Scientist: The target is a cupin domain-containing protein from Dongia sp.: MGVKLIRFGSNPPAIETGMPGNVISGNPSTKLQNYYTDQTGQFFAGIWESAPGKWQVSYGEEEFCAILAGKAVLTNVEGVAETFQKGDAFVIPKGFTGSWETIEAVKKWYVIFEPKV

The starting antibody Fv, numbered sequentially along each chain, is: VH: DVQLQESGPSLVKPSQTLSLTCSVTGDSVLRGRWSWIRKFPGNRLEYMGFVALLDIISYNPSLKSRISITRDTSKNQYYLDLNSVTTEDTATYYCANMERDYWGQGTLVTVSA VL: DIVLTQSPATLSVTPGNSVSLSCRASQSVSNKLHWYQQKSHESPRLLIKYASTLESGIPSRFSGSGSGTDFTLSINSVETEDFGMYFCQQSQESIYTFGGGTKLEIK

Folding the sequences together gives this model.
């Protein structure tokens, strides 16, 4: 009996909705569908969406992002900004602190790894 | 094997901020929805809000100007701040992951002069 | 806001008899209605999820029925450990609401 693969889009989990904390501007409503969490609770994969807005972020985990639609700007604490849009992929490493701004409504695939000490 | 435990002051003066910590062992606070619920004298339950994966946060509209829920994954904790409390905020406060039926034991917070 | 109205507020019963508790929603919650038990000095405990699904470890004398706006929790042959508070809770909206509760007490 083999482990079953999980296809995004098939048997989708319920959509979690809300807003980020520490909003700087806009009204960035968010949606989340987390398709997979491993047995240790350290590995997560799914789909996330955000309306336009800007908020502060601080990462205690590793995150891979693949932008499927829209445009986002991530700015670090030194003010260095990078823009990501459809077709871009990037990693937000543990320890990143700064801001996320959704310029055009974003849809992304994410993978998160939460290290345990 | 999952345990949730509330901690914080049991007595808070009016106009101050009520601050509580939920410490979670046996599961990650990134996993799922982590909520605060309170039970008033007279057994009325109120859902206060939650934090979920990717810092999706939502608050009960009746509290939105006064409430903040945050999370620290390095400590595996999440927090409640309720500003400008009055005696009507006296309640037993629970942290919970209701989808998985994980509850803390609850902590009574009394707001009085 | 989805208001959940529970009735009766208090239900006195002799152990061994059966009871039904009512929960009515101010608007449809589909099957997203859940039942909790809370005994004195304890945290709430989930009994029934999604109107009628018995939570693991809950005795089969508990059952749930209903959909939309009208829901019932039934307890066949009430036992002494069943006395306490019972709450319904909806998850149709992301901010949950609870009913006012029914106190089940010994007659």
């Amino acid at each position: 009996m083999g482990v079953k693969l999980i296809r995004f889009g098939s048997n989708p989990p319920a959509i979690e909705t809300g807003m980020p904390g520490n909003v700087i501007s806009g009204n960035p409503s968010t949606k989340l569908q987390n398709y997979y969490t491993d047995q240790t609770g350290q590995f997560f994969a799914g789909i996330w969406e955000s309306a336009p807005g800007k908020w502060q972020v601080s990462y205690g985990e590793e995150e891979f992002c693949a932008i499927l639609a829209g445009k986002a700007v991530l700015t670090n604490v030194e003010g260095v900004a990078e823009t990501f849009q459809k077709g871009d992929a990037f990693v937000i490493p543990k320890g990143f602190t700064g801001s996320w701004e959704t310029i055009e409504a974003v849809k992304k695939w994410y993978v998160i790894f939460e290290p345990k000490v | 094997d999952v345990q949730l435990q509330e901690s914080g002051p049991s007595l808070v003066k009016p106009s101050q901020t009520l601050s509580l910590t939920c410490s979670v062992t046996g599961d990650s606070v990134l996993r799922g929805r982590w909520s605060w619920i309170r039970k008033f004298p007279g057994n009325r339950l109120e859902y206060m809000g939650f934090v979920a994966l990717l810092d999706i946060i939502s608050y009960n509209p009746s509290l939105k100007s006064r409430i903040s829920i945050t999370r620290d994954t390095s400590k595996n904790q999440y927090y409640l701040d309720l500003n400008s409390v009055t005696t009507e905020d006296t309640a037993t406060y629970y942290c919970a992951n209701m989808e998985r039926d994980y509850w803390g034991q609850g902590t009574l917070v009394t707001v009085s002069a | 806001d989805i208001v959940l109205t529970q009735s009766p507020a208090t239900l006195s019963v002799t152990p061994g008899n059966s009871v039904s508790l009512s929960c009515r929603a101010s608007q449809s919650v589909s099957n997203k209605l859940h039942w909790y038990q809370q005994k004195s000095h304890e945290s709430p405990r989930l009994l029934i999820k999604y109107a009628s699904t018995l939570e693991s470890g809950i005795p089969s004398r508990f059952s749930g029925s209903g959909s939309g706006t009208d829901f019932t929790l039934s307890i066949n042959s009430v036992e002494t450990e069943d006395f306490g508070m019972y709450f319904c809770q909806q998850s149709q909206e992301s901010i949950y609401t609870f009913g006012g509760g029914t106190k089940l007490e010994i007659k």

Colleague: All structures and binding outcomes here are computed, and none has been checked experimentally.

Scientist: What happens with heavy-chain L30->M and S58->V plus light-chain S94->T?

Colleague: Predicted affinity decreases sharply. Heavy-chain L30 rests against target F44, E61 and E114, while both serines only graze target T17. The variant cannot be placed reliably, so its contacts are unknown. The starting design remains our template, the best so far.

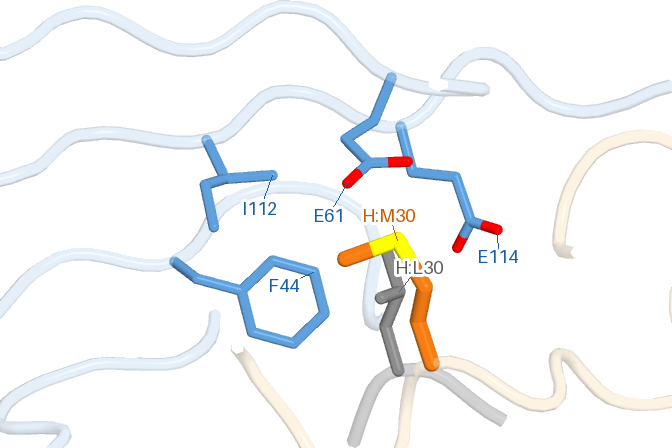
Heavy-chain L30->M near target F44, E61 and E114, with the old side chain gray, the new orange and target residues blue. Each close-up shows one of several predicted models, with close polar atoms joined by dashes; a bond that most other predictions lack is treated as absent in the text.

Scientist: And heavy-chain L54->R with D55->P, in CDR-H2?

Colleague: Predicted affinity falls steeply, and no dependable pose emerges. L54 normally contacts target W48, Y110 and I112. Arginine may suit that hydrophobic patch poorly, and proline may strain the loop.

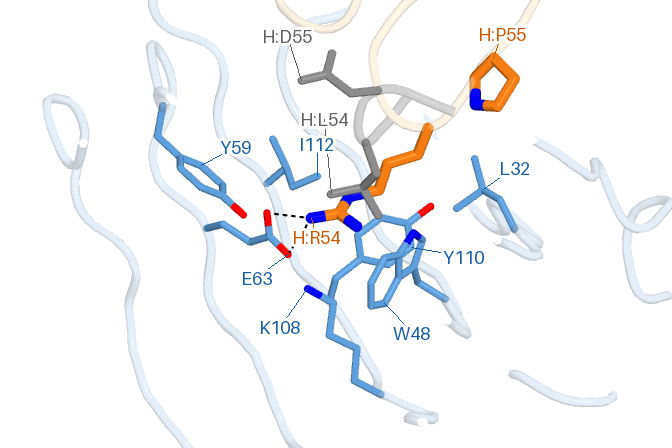
Heavy-chain L54->R and D55->P near target W48, Y110 and I112.

Scientist: What about heavy-chain R33->K and D55->N?

Colleague: Predicted affinity increases, and both enter the template. Lysine keeps the salt bridge to target E16 and adds packing against it. Asparagine, like aspartate, only brushes target M19, P20 and G21, while heavy-chain R31 gains contact with target G41. Either mutation could be responsible.

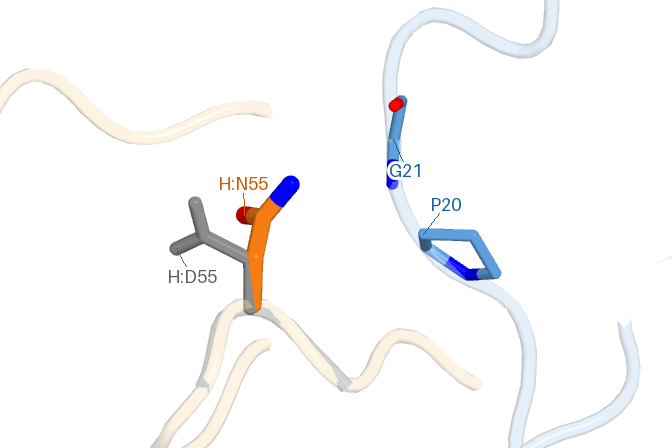
Heavy-chain D55->N beside target P20 and G21.

Scientist: How do heavy-chain S28->D and L54->V fare?

Colleague: There is a large decrease in predicted affinity, with the binding mode unresolved. S28 hydrogen-bonds to target E114, which aspartate might repel. The shorter valine may also fall short of the hydrophobic patch.

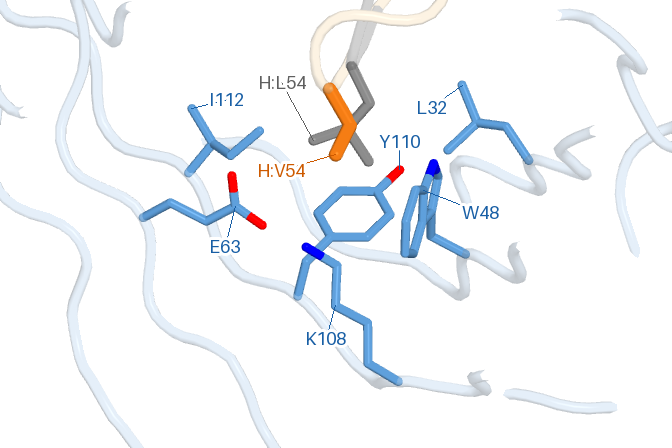
Heavy-chain L54->V with target W48, Y110 and I112.

Scientist: Suppose we combine heavy-chain K33->R, L54->N and I56->P?

Colleague: Predicted affinity decreases greatly, and the antibody sits differently. Arginine hydrogen-bonds to the target M19 backbone instead of pairing with E16. Asparagine keeps target W48 and I112 but loses Y110, and position 56 moves from target G18, T30 and L32 to V57 and Y59.

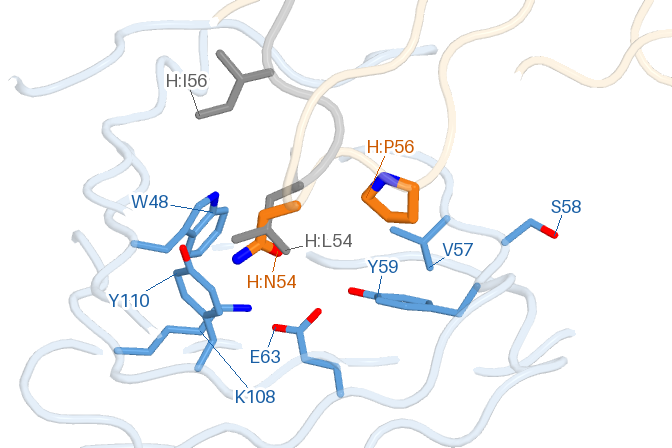
Heavy-chain L54->N and I56->P with target W48, V57 and Y59.

Scientist: What comes of heavy-chain L30->W, L54->N and S58->D?

Colleague: Far lower predicted affinity, without a trustworthy placement. Tryptophan may crowd leucine's spot beside target F44, while asparagine brings a polar group to a hydrophobic contact.

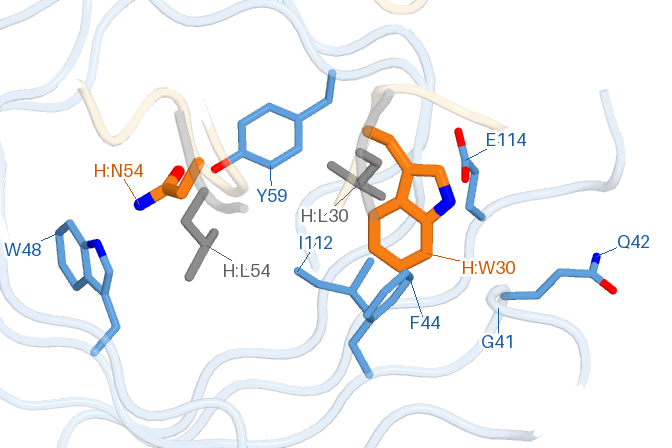
Heavy-chain L54->N and L30->W, overlaid on the earlier pose, near target F44, W48 and I112.

Scientist: And heavy-chain L54->V with light-chain S94->R?

Colleague: Predicted affinity drops heavily, and the new contacts are uncertain. Valine may leave leucine's space underfilled, or arginine may be too bulky where serine skims target E16.

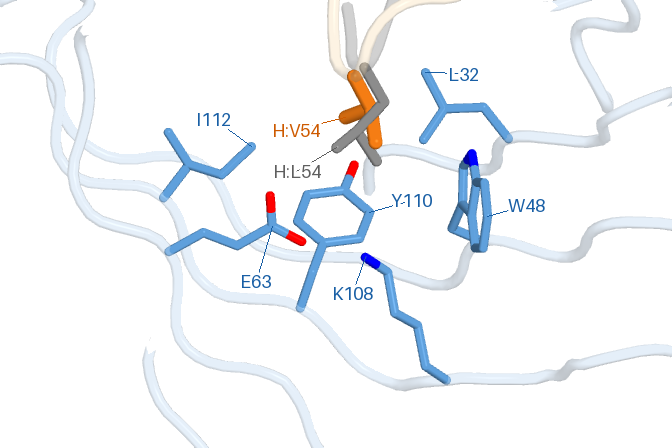
Heavy-chain L54->V near target L32, W48 and Y110.

Scientist: What does a round with heavy-chain L30->H, K33->R and N55->T give?

Colleague: A steep decrease in predicted affinity, with no reliable pose. Histidine is more polar than the leucine against target F44, and arginine may forfeit lysine's packing with target E16.

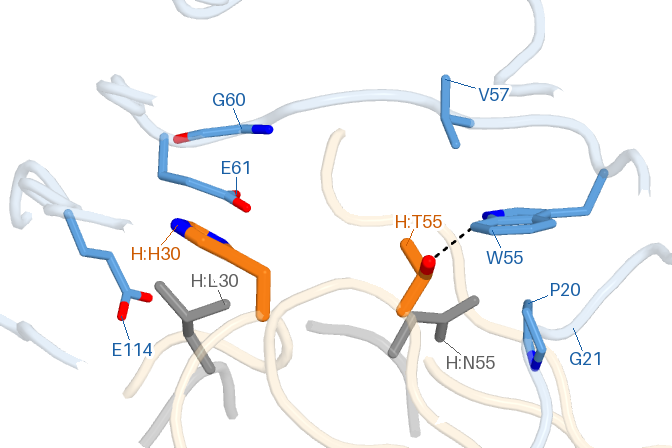
Heavy-chain L30->H and N55->T with target P20, G21, E61 and E114.

Scientist: How about heavy-chain L53->E and L54->E with light-chain S94->D?

Colleague: Predicted affinity decreases severely, leaving the pose undetermined. The leucines cover target L32, N34, F44, W48, Y110 and I112. Burying carboxylates on this largely nonpolar surface is probably costly, and the aspartate could repel target E16.

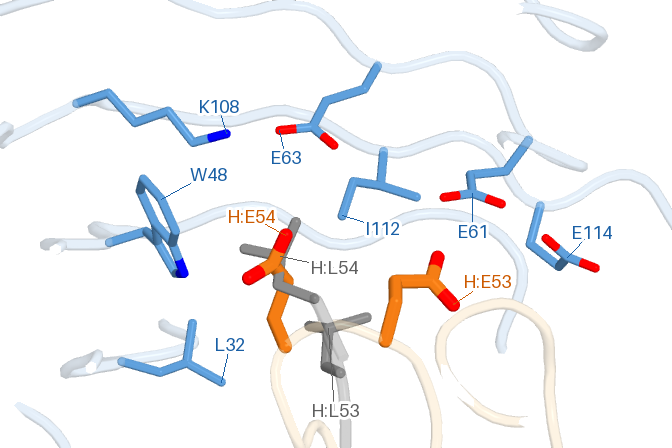
Heavy-chain L53->E and L54->E near target L32, W48 and I112.

Scientist: What follows from heavy-chain I56->V and S58->G plus light-chain V29->I?

Colleague: Predicted affinity increases, so all three join the template. Valine keeps target G18 and L32 but gives up T30. Glycine loses serine's faint contacts, and light-chain position 29 has no stable contact either way. Elsewhere, light-chain S94 gains a hydrogen bond to the target T17 backbone and heavy-chain R31 meets target T37, though heavy-chain L53 leaves target L32. The smaller heavy-chain residues may let neighboring loops settle.

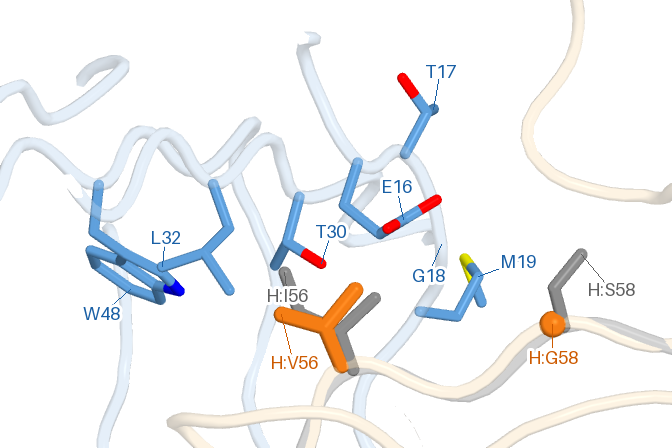
Heavy-chain I56->V and S58->G with target T17, G18, T30 and L32.

Scientist: And heavy-chain L30->F and L53->V with light-chain S94->N?

Colleague: Predicted affinity falls sharply, and the pose shifts. Phenylalanine adds target I112, but valine holds only F44, losing N34, Y110 and I112. Asparagine loses serine's hydrogen bonds to target E16 and T17. A new salt bridge from heavy-chain R31 to target E114 apparently cannot compensate.

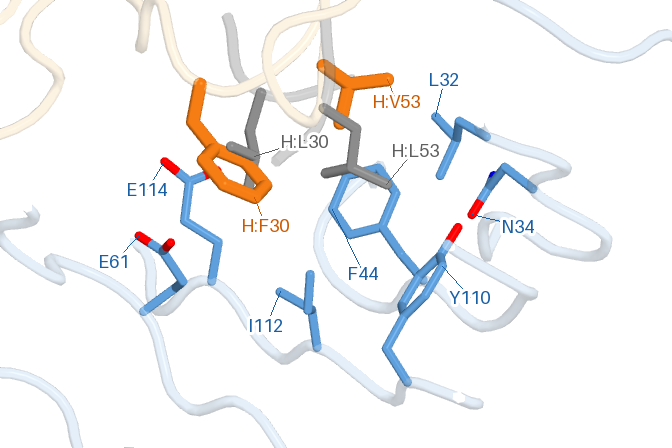
Heavy-chain L30->F and L53->V with target N34, F44, Y110 and I112.

Scientist: What do heavy-chain L30->K and R31->F do?

Colleague: They greatly decrease predicted affinity. Lysine forms salt bridges with target E61 and E114 but leaves F44, while phenylalanine trades target T37 for E114. Heavy-chain S28 loses its hydrogen bond to target E114, and heavy-chain L53 loses target F44. Charge pairing seems a poor substitute for the original fit.

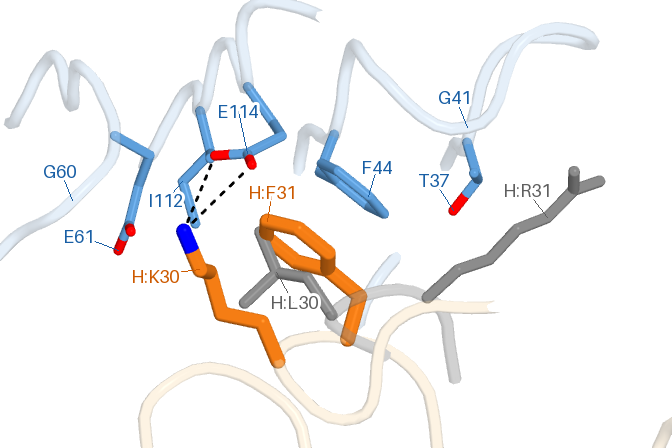
Heavy-chain R31->F and L30->K with target T37, F44, E61 and E114.

Scientist: And heavy-chain L30->K and K33->Y with light-chain S94->E?

Colleague: Predicted affinity is much lower, and the complex cannot be modelled with confidence. Tyrosine cannot keep the salt bridge to target E16, and glutamate puts a like charge where serine hydrogen-bonds to it.

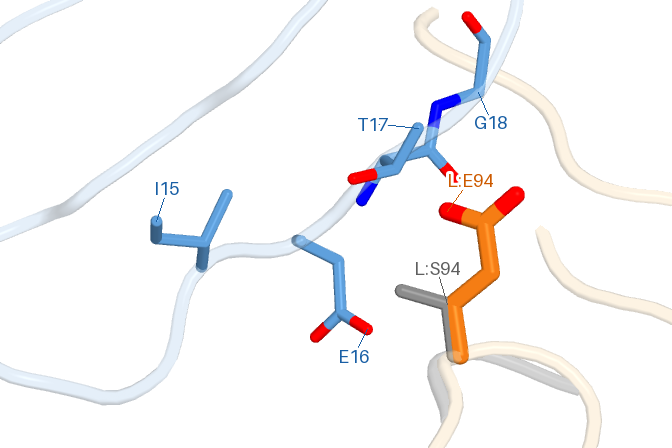
Light-chain S94->E, overlaid on the earlier pose, beside target I15, E16 and T17.

Scientist: Where do heavy-chain L30->Y and I57->A lead?

Colleague: To a large decrease in predicted affinity. Tyrosine adds contact with target I112 and a hydrogen bond to E61, and alanine retains the backbone bond to target M19. However, heavy-chain L53 loses target Y110 and I112, suggesting that the larger ring displaces it.

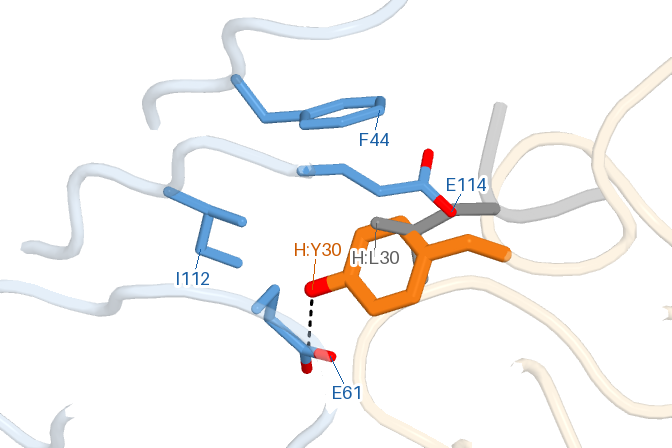
Heavy-chain L30->Y with target F44, E61, I112 and E114.

Scientist: What about heavy-chain S28->Y and K33->L?

Colleague: Predicted affinity decreases strongly. Tyrosine lies against target K116, replacing the hydrogen bond to E114. Leucine touches target E16 but cannot pair with its charge, and heavy-chain E99 now lies near that glutamate, probably adding repulsion.

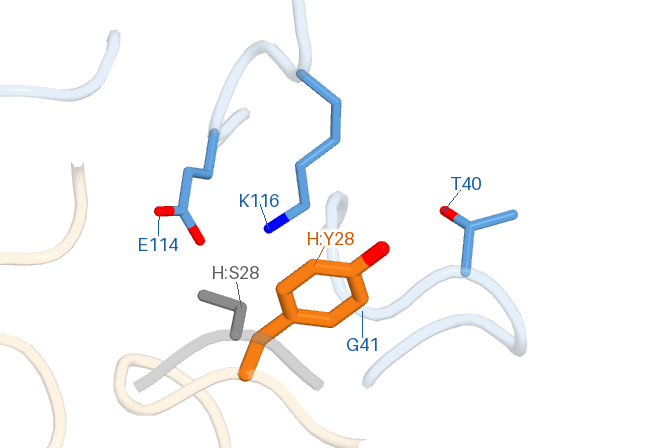
Heavy-chain S28->Y near target E114 and K116.

Scientist: How do heavy-chain W34->K and D101->N with light-chain S52->T fare?

Colleague: Predicted affinity increases, making this the template. None of these positions steadily contacts the target before or after. Heavy-chain R31 gains a hydrogen bond to the target Q39 backbone but loses F44. Heavy-chain L53 regains target L32, while heavy-chain V56 loses it and heavy-chain F50 leaves target E16. These exchanges don't clearly explain the gain.

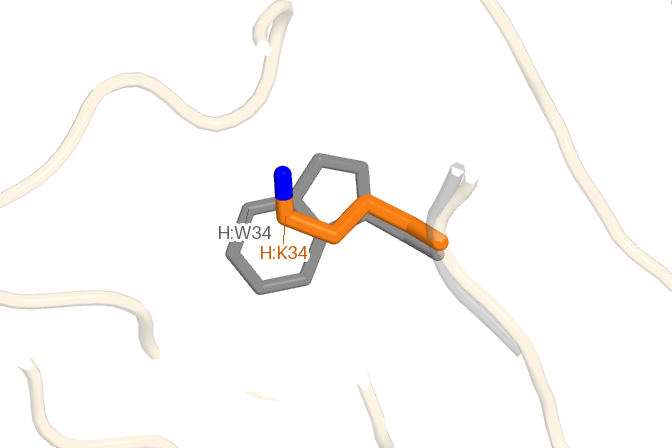
Heavy-chain W34->K, with no target residue close enough to draw.

Scientist: And heavy-chain R31->L with I57->M?

Colleague: Predicted affinity drops steeply. Leucine keeps target T37 but loses the bond to Q39. Methionine preserves the backbone bond to target M19 and adds contact with G21. The missing hydrogen bond may matter, though the contacts hardly explain so large a decrease.

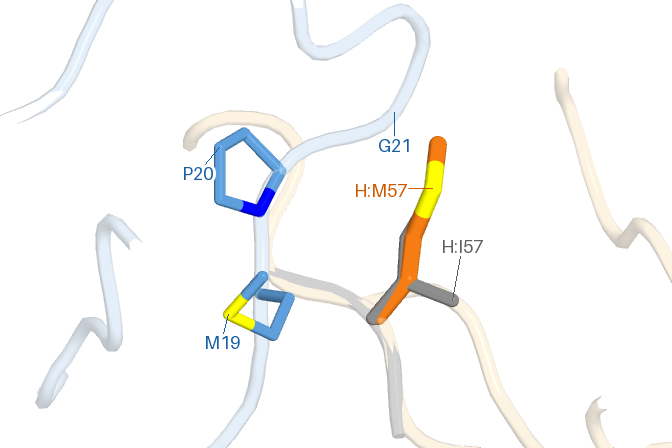
Heavy-chain I57->M beside target M19, P20 and G21.

Scientist: Which design is best overall?

Colleague: The one carrying heavy-chain R33->K, W34->K, D55->N, I56->V, S58->G and D101->N, with light-chain V29->I and S52->T. Its modelled interface is confident, and its predicted affinity far exceeds the starting design's: VH: DVQLQESGPSLVKPSQTLSLTCSVTGDSVLRGKKSWIRKFPGNRLEYMGFVALLNVIGYNPSLKSRISITRDTSKNQYYLDLNSVTTEDTATYYCANMERNYWGQGTLVTVSA VL: DIVLTQSPATLSVTPGNSVSLSCRASQSISNKLHWYQQKSHESPRLLIKYATTLESGIPSRFSGSGSGTDFTLSINSVETEDFGMYFCQQSQESIYTFGGGTKLEIK

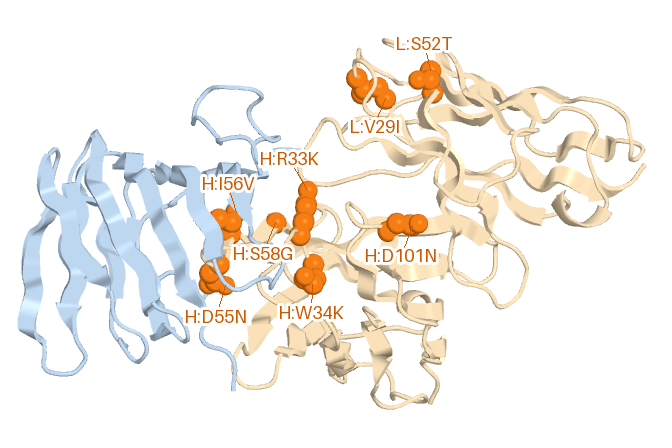
The final complex, with the target pale blue, the binder pale orange and mutated side chains as orange spheres.

Scientist: So what does this target want from a binder?

Colleague: The predictions favor leucines at heavy-chain 30, 53 and 54, covering the surface around target F44, W48, Y110 and I112. For target E16, they favor lysine at heavy-chain 33 and a small hydrogen-bonding serine at light-chain 94. Heavy-chain S28 bonds to target E114, heavy-chain R31 to the target Q39 backbone, and heavy-chain I57 pairs backbone to backbone with target M19. Smaller residues are tolerated at heavy-chain 56 and 58.

The predictions disfavor charged, polar or shorter replacements across heavy-chain 53 and 54, aromatic or charged ones at 30, and acids facing target E16 or E114. Every round combines mutations, so these preferences for individual positions remain inferences.